# Nanobody variants against a Rhizobium BON domain-containing protein

The target is a BON domain-containing protein from Rhizobium.

Target sequence: MKFGPDNYNHEERCSQGHSSASTIATIEAALSADPEIDSSAIEIRMLGPVVLLEGFITKAVDRDKAISLAAMIVGWENVHDRMLSRFPTQ

Starting nanobody (both chains are numbered sequentially): EVQLVESGGGLVQPGGSLRLSCAASDYSISTYNMGWYRQAPGKGREFVAAILDNGITVYADSVKGRFTISRDNSKNTVYLQMNSLRAEDTAVYYCAALDWRRLGLEYWGQGTQVTVSS

Every structure and binding verdict here comes from computation, not from experiment.

## 1. G35T+N54D+G104Q

Problem: Is G35T+N54D+G104Q predicted to be a downgrade from the starting design?

Solution: Yes, a large one. The model finds no reliable way to place this variant. In the starting binder, N54 of CDR2 hydrogen-bonds to target D34, while G35 and G104 graze target M72 and W76. Aspartate at 54 could repel D34, though three simultaneous substitutions leave the cause open.

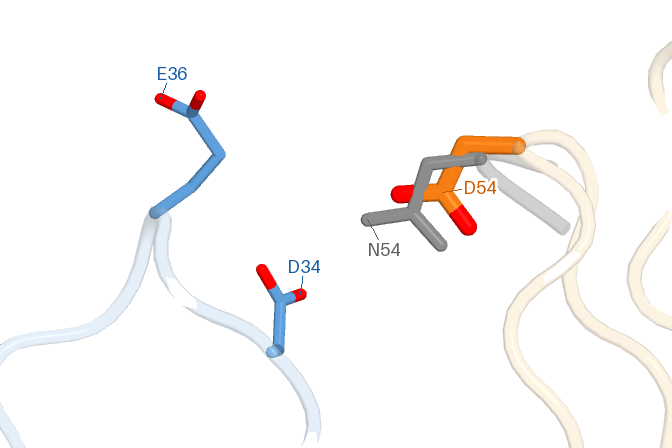
N54D is shown near target D34 and E36, with the old side chain gray, the new one orange and target residues blue. The close-ups each come from a single predicted structure, whose polar contacts are dashed; the text follows the consensus of the predictions, so the two can differ.

## 2. L103G+G104N

Problem: What is the call on L103G+G104N: keep, cut or indifferent?

Solution: Cut; predicted binding worsens. The binder's L103, in CDR3, lies against target D64, I67, S68 and W76, and glycine gives up those contacts. The pose shifts and the new N104 meets target S68, apparently too little compensation.

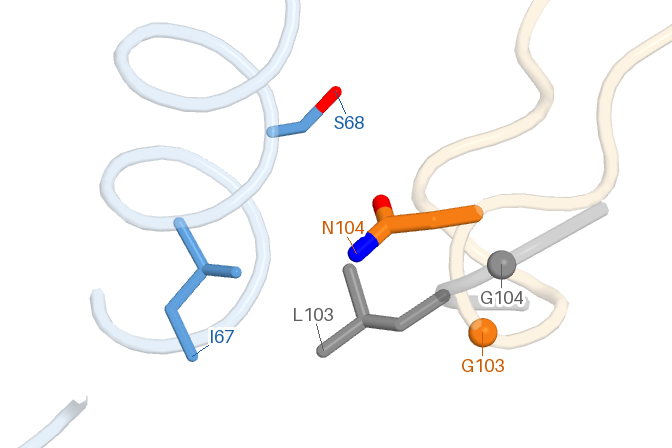
L103G+G104N is shown near target I67 and S68, with the old binder laid onto the new pose.

## 3. N33V+A50L+I56W

Problem: In the model, does N33V+A50L+I56W tighten or loosen the complex?

Solution: It loosens the modelled complex greatly, leaving no dependable pose. Originally, binder N33 and A50 both touch target M72, and binder I56 rests on target A33 and D34. Leucine and tryptophan may crowd these sites, but no substitution can be singled out.

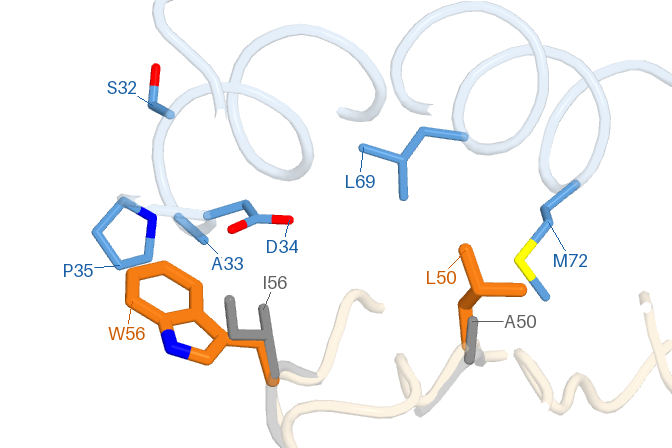
I56W and A50L are shown near target A33, D34, L69 and M72, with the variant laid onto the earlier pose.

## 4. N33T+N54D

Problem: Should we expect N33T+N54D to be a downgrade?

Solution: Yes, a steep one, with no trustworthy predicted pose. The substitutions alter the binder's contact with target M72 and its hydrogen bond to target D34. N54D recurs from variant 1, which fits repulsion between aspartates, although a branched threonine at 33 could also be responsible.

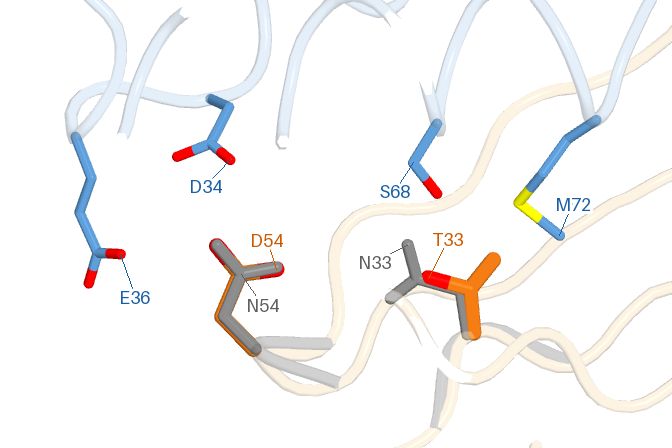
N54D and N33T are shown near target D34, E36, S68 and M72, with the variant laid onto the earlier pose.

## 5. N33I+G35F

Problem: Do we keep N33I+G35F, cut it, or remain indifferent?

Solution: Cut; predicted binding is far worse, and the binder's placement becomes uncertain. Both CDR1 positions originally face target M72. Methionine generally suits hydrophobic neighbors, but a phenyl ring may not fit in the space that glycine occupies.

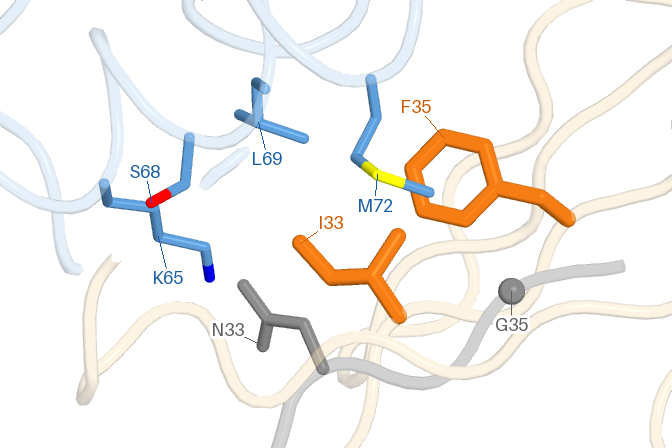
N33I+G35F is shown with target K65, S68, L69 and M72.

## 6. I56L+E106P

Problem: Does I56L+E106P make the modelled complex tighter or looser?

Solution: Looser. Binder L56 touches target A33 and D34 just as isoleucine does. In a shifted pose, binder P106 and L98 both settle against target W76, which E106 only brushes. These contacts do not explain the decline; proline may constrain CDR3 unfavorably.

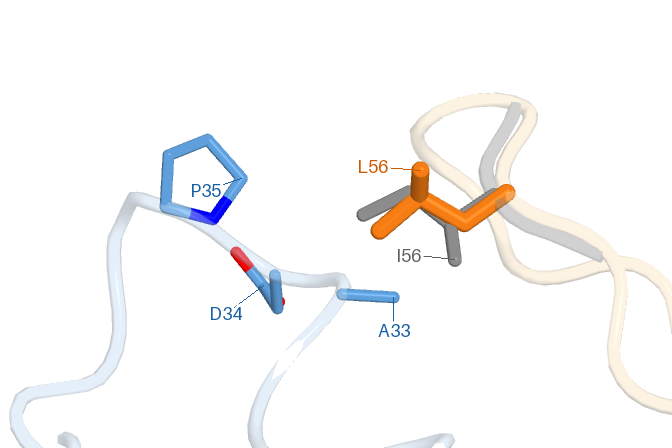
I56L is shown beside target A33, D34 and P35.

## 7. N54R+I56Y+V58R

Problem: Does N54R+I56Y+V58R count as a predicted downgrade?

Solution: Yes, a severe one, without a credible pose. The original CDR2 residues N54, I56 and V58 cover target D34, A33 and A30. Arginine could in principle pair with D34, but three long side chains may be too much for this alanine-rich helical face.

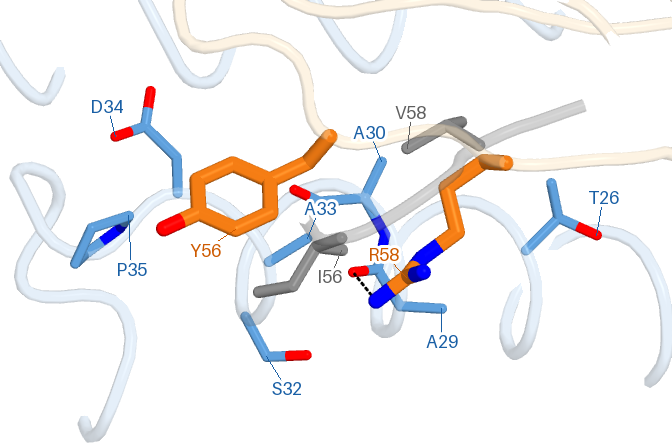
V58R and I56Y are shown near target T26, A29, A30, A33 and D34.

## 8. A50W+Y59L

Problem: Keep, cut or indifferent on A50W+Y59L?

Solution: Cut; predicted binding falls sharply. Binder A50 touches target M72, whereas tryptophan spreads across T26, A30, L69, M72 and I73. Binder L59 gives up tyrosine's faint contact with T26.

As the pose shifts, framework F47 trades target I73 for T26 and a backbone hydrogen bond to H18, and framework D61 loses its hydrogen bond to target S22. The large ring may gain its contacts by displacing the binder.

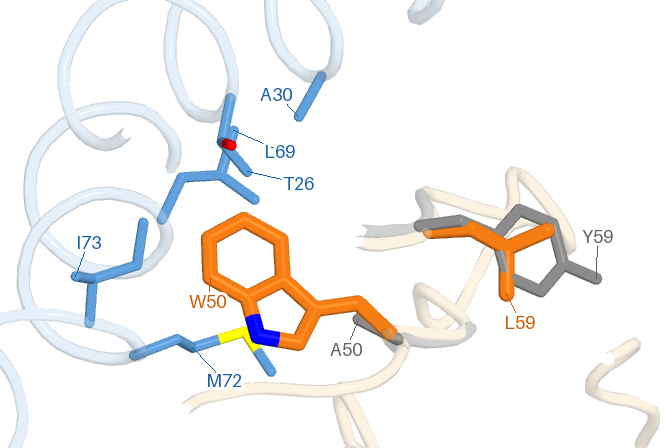
A50W+Y59L is shown near target T26, A30, L69, M72 and I73, with the old binder laid onto the new pose.

## 9. I56V+L98G

Problem: Is I56V+L98G computed to tighten or loosen the complex?

Solution: Neither; the modelled complex is about as strong, and the starting design stays. Binder V56 preserves the contacts with target A33 and D34, while G98 gives up target M72. Binder N54 gains target E36 and binder L52 leaves target L69. Leucine at 98 seems dispensable in this setting.

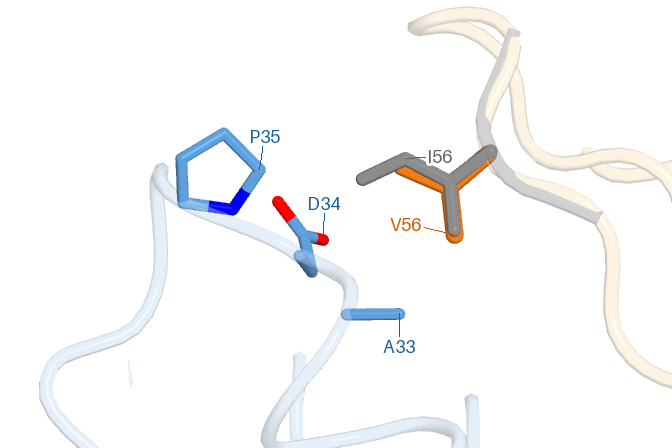
I56V is shown beside target A33, D34 and P35, with the old binder laid onto the new pose.

## 10. N33M+I56Y

Problem: Is N33M+I56Y a step down in predicted binding?

Solution: No, essentially a lateral move, and it is not adopted. Binder M33 extends beyond target M72 to K65, S68 and L69, while Y56 moves from target A33 and D34 to A29, A30 and A33.

In the shifted pose, binder D53 forms a salt bridge with target K65 but approaches the like-charged D34, and binder N54 loses its hydrogen bond. Gains and losses plausibly cancel.

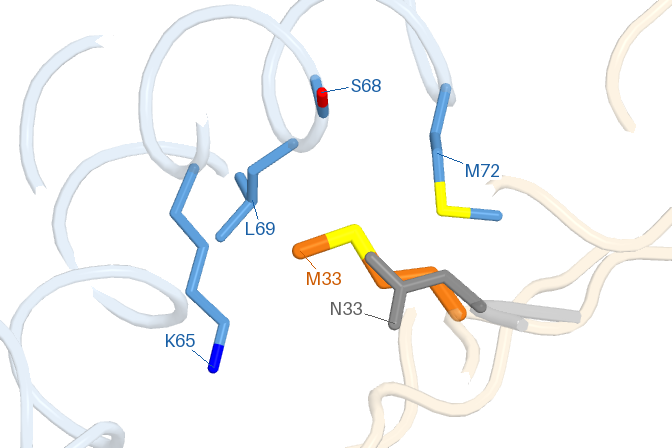
N33M is shown with target K65, S68, L69 and M72.

## 11. L52Y+G104Y

Problem: What is the call on L52Y+G104Y?

Solution: Cut; predicted binding weakens. Binder L52 contacts target L69. Tyrosine keeps that contact, adds A30 and D34, and hydrogen-bonds to the A30 backbone. Binder Y104 and L98 both come to lie against target W76 as the pose shifts. The richer contacts do not account for the loss.

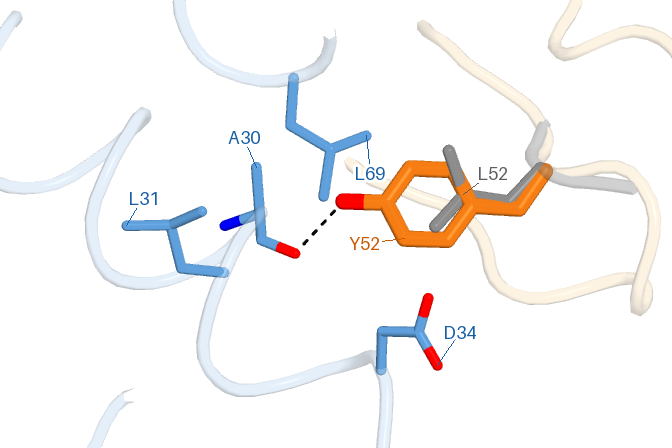
L52Y is shown near target A30, L31, D34 and L69, with the old binder laid onto the new pose.

## 12. N33V+G35V+Y59S

Problem: Does the model give a tighter or looser complex with N33V+G35V+Y59S?

Solution: Much looser, with no convincing pose. Two branched valines replace binder residues facing target M72, and serine replaces the tyrosine that skims target T26. Crowding near M72 would fit the other variants with branched residues at 33 or 35, but none isolates that effect.

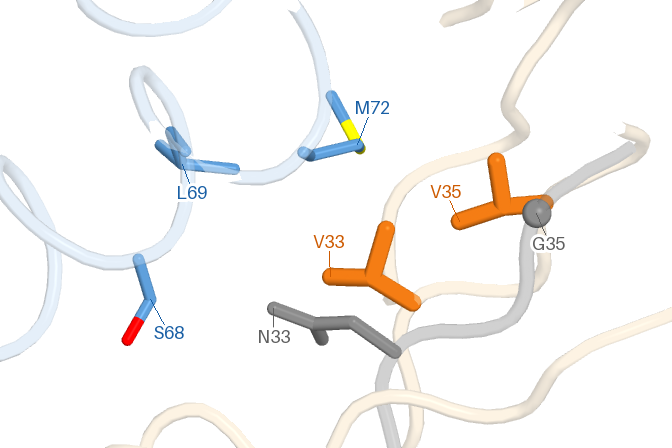
N33V and G35V are shown near target S68, L69 and M72.

## 13. I56N+L103G+G104N

Problem: Should I56N+L103G+G104N be considered a predicted downgrade?

Solution: No, an upgrade, and it becomes the best design so far. Where binder I56 simply rests on target A33 and D34, asparagine touches A33 and hydrogen-bonds to its backbone. G103 again sheds leucine's contacts, and N104 now meets target W76.

The pose shifts: binder F47 gains target T26, and binder L52 gains A33 and M72, while binder N33 leaves M72 and N54 releases D34. Variant 2 differs only in lacking I56N, so that substitution makes the difference on this background, probably by satisfying a backbone carbonyl at the helix end.

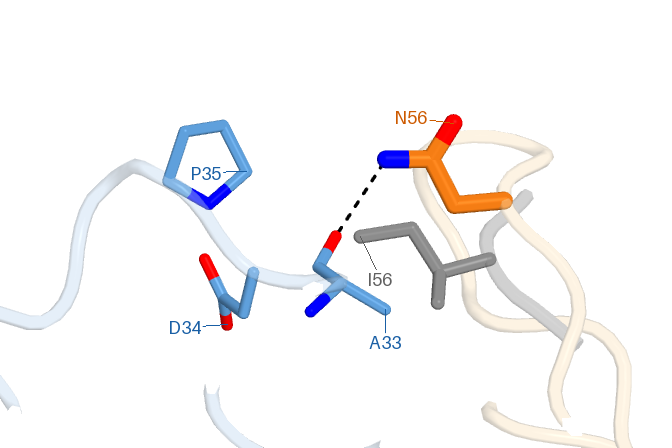
I56N is shown beside target A33, D34 and P35.

## 14. L98V+E106Q

Problem: Keep, cut or indifferent on adding L98V+E106Q?

Solution: Keep; predicted binding improves, making this the best design so far. Binder L98 now only grazes target M72, and the shorter valine sits against it. Q106 exchanges glutamate's hydrogen bond to target W76 for side-chain packing.

With a shift in pose, binder N33 regains M72 while A50 and L52 lose it. A closer fit at 98 or the removal of charge at 106 could explain the gain.

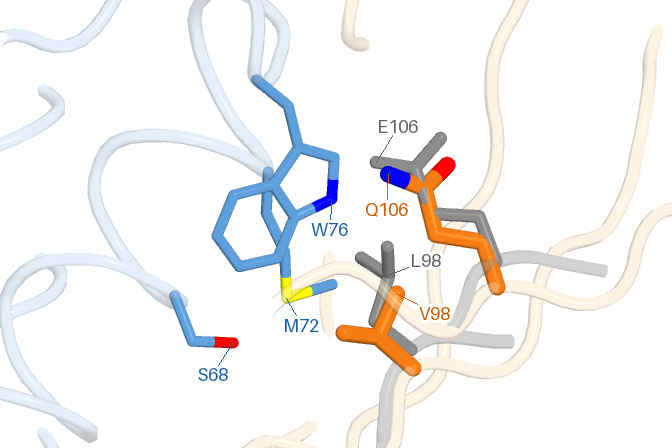
L98V+E106Q is shown with target S68, M72 and W76.

## 15. L52I+N104L

Problem: Does L52I+N104L tighten or loosen the modelled complex?

Solution: It loosens it. Binder L52 spans target A33, D34 and L69, but isoleucine misses L69. L104 touches target W76 as asparagine does. Binder V58 also loses target A29, and binder D53 nears the like-charged target D34. Leucine's branching may suit position 52 better, though it is not tested separately.

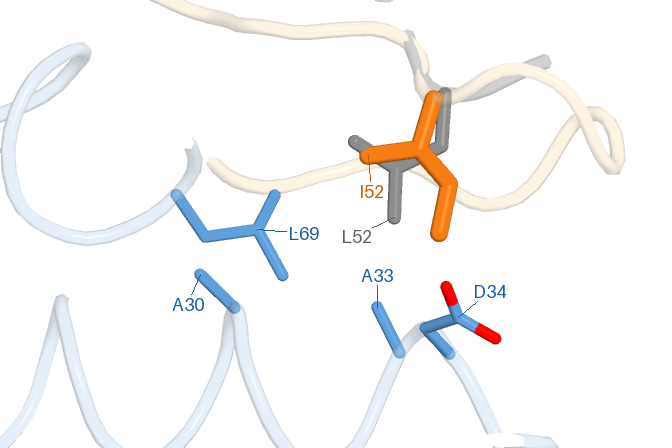
L52I is shown with target A30, A33, D34 and L69.

## 16. T57V+V58F

Problem: Is T57V+V58F expected to fall below the best design so far?

Solution: Yes, far below. Binder V58 covers target A29 and A30, whereas phenylalanine retains only A30. V57 loses threonine's slight contact with target A33.

The pose shifts, and although binder N104 gains a hydrogen bond to target S68, binder F47 leaves T26, L52 leaves A33, and N54 loses the hydrogen bond it now makes to the A33 backbone. The ring may prop CDR2 away from the helix.

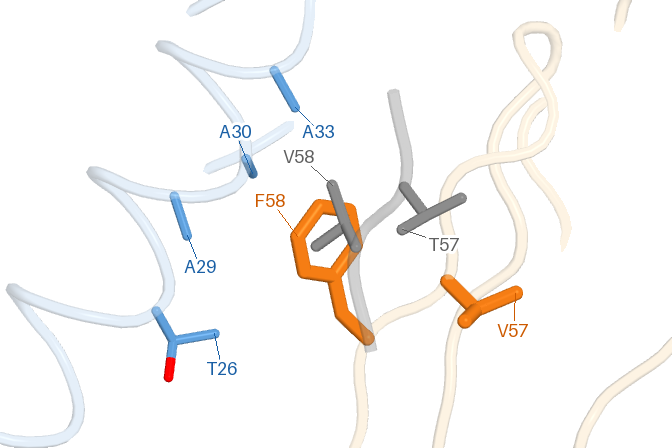
T57V+V58F is shown with target T26, A29, A30 and A33.

## 17. A50M+D99H

Problem: Do we keep or cut A50M+D99H, or is it a matter of indifference?

Solution: Keep; predicted binding strengthens, and this is now the best design so far. Binder A50 scarcely reaches target M72, while methionine contacts both M72 and I73. Its flexible chain plausibly fills space without the displacement seen with tryptophan in variant 8. Neither residue at 99 makes a lasting target contact, though an indirect benefit from D99H remains possible.

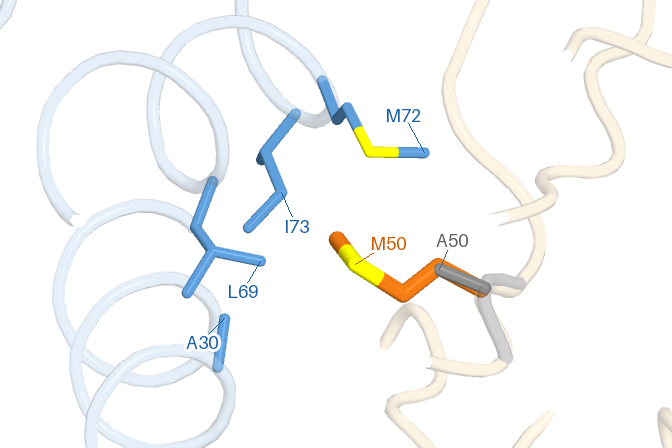
A50M is shown with target A30, L69, M72 and I73.

## 18. L52N+N56I

Problem: In the model, is the complex tightened or loosened by L52N+N56I?

Solution: It is greatly loosened. Binder N52 trades leucine's contacts with target A33, D34 and L69 for a hydrogen bond to D34. I56 touches A33 and D34, but its side chain cannot hydrogen-bond to the backbone.

In the shifted pose, binder N54 switches from the A33 backbone to D34, M50 loses target I73, and F47 loses T26. New CDR3 contacts with target S68 and D64 apparently cannot compensate.

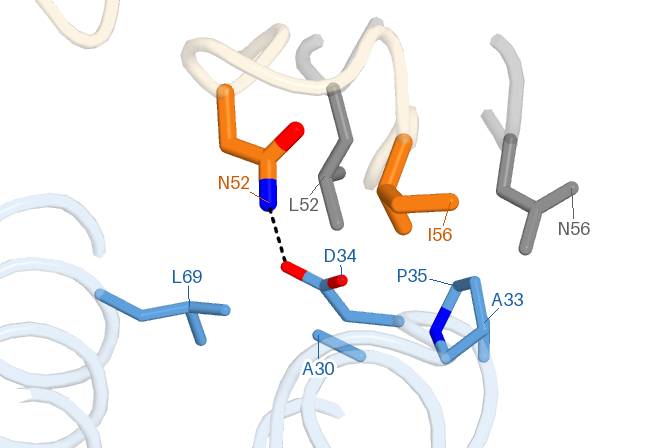
L52N+N56I is shown with target A30, A33, D34, P35 and L69.

## 19. G35P+N56D

Problem: Would G35P+N56D be a downgrade in predicted binding?

Solution: Yes, a large one. Binder P35 presses on target M72, which glycine only grazes. D56 still touches target A33 but loses the backbone hydrogen bond, as expected of a carboxylate with no hydrogen to donate.

Binder D53 also nears target D34, while binder L52, W100 and N104 lose target L69, D64 and W76, respectively. Acidic repulsion and backbone strain from proline are both plausible causes.

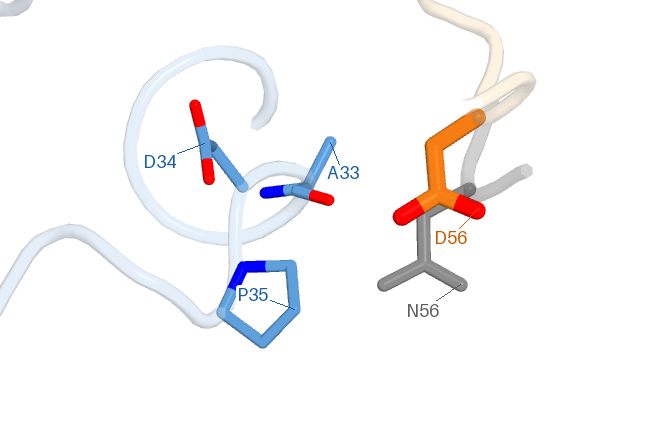
N56D is shown beside target A33, D34 and P35.

## What the predictions favor

The best design overall is variant 17, which carries A50M+I56N+L98V+D99H+L103G+G104N+E106Q. It is predicted to bind far better than the starting nanobody, with a confidently modelled interface.

Final sequence: EVQLVESGGGLVQPGGSLRLSCAASDYSISTYNMGWYRQAPGKGREFVAMILDNGNTVYADSVKGRFTISRDNSKNTVYLQMNSLRAEDTAVYYCAAVHWRRGNLQYWGQGTQVTVSS

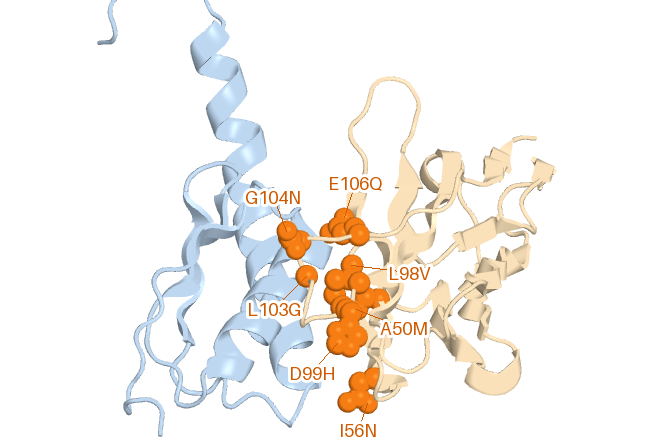
The whole final complex is shown with the target pale blue, the binder pale orange and side chains that differ from the start as orange spheres.

The predictions favor a close, mostly hydrophobic fit around target M72 and I73. Binder N33, Y37, M50 and V98 surround M72, with Y37 also hydrogen-bonding to its backbone, while F47 and M50 cover I73. Flexible methionine at 50 and compact valine at 98 each arrive with a partner substitution, so their individual benefits remain inferred.

Along CDR2, the favored side chains are leucine at 52, reaching target L69, and valine at 58, over target A29 and A30. Neutral asparagines at 54 and 56 hydrogen-bond to the target's A33 backbone, and N56 has the most direct support. At the edges, binder D61 hydrogen-bonds to target S22, W100 rests on target V61, D64 and K65, and N104 meets target W76.

The predictions argue against aspartate at binder 54 or 56 near target D34, large rings at 50, 52 or 58, branched residues at 33, and replacing G35, although all these warnings come from combined substitutions. Extra contacts alone do not ensure better predicted binding: this target appears to favor a snug fit around M72 and neutral hydrogen-bond donors at the end of the A33 helix.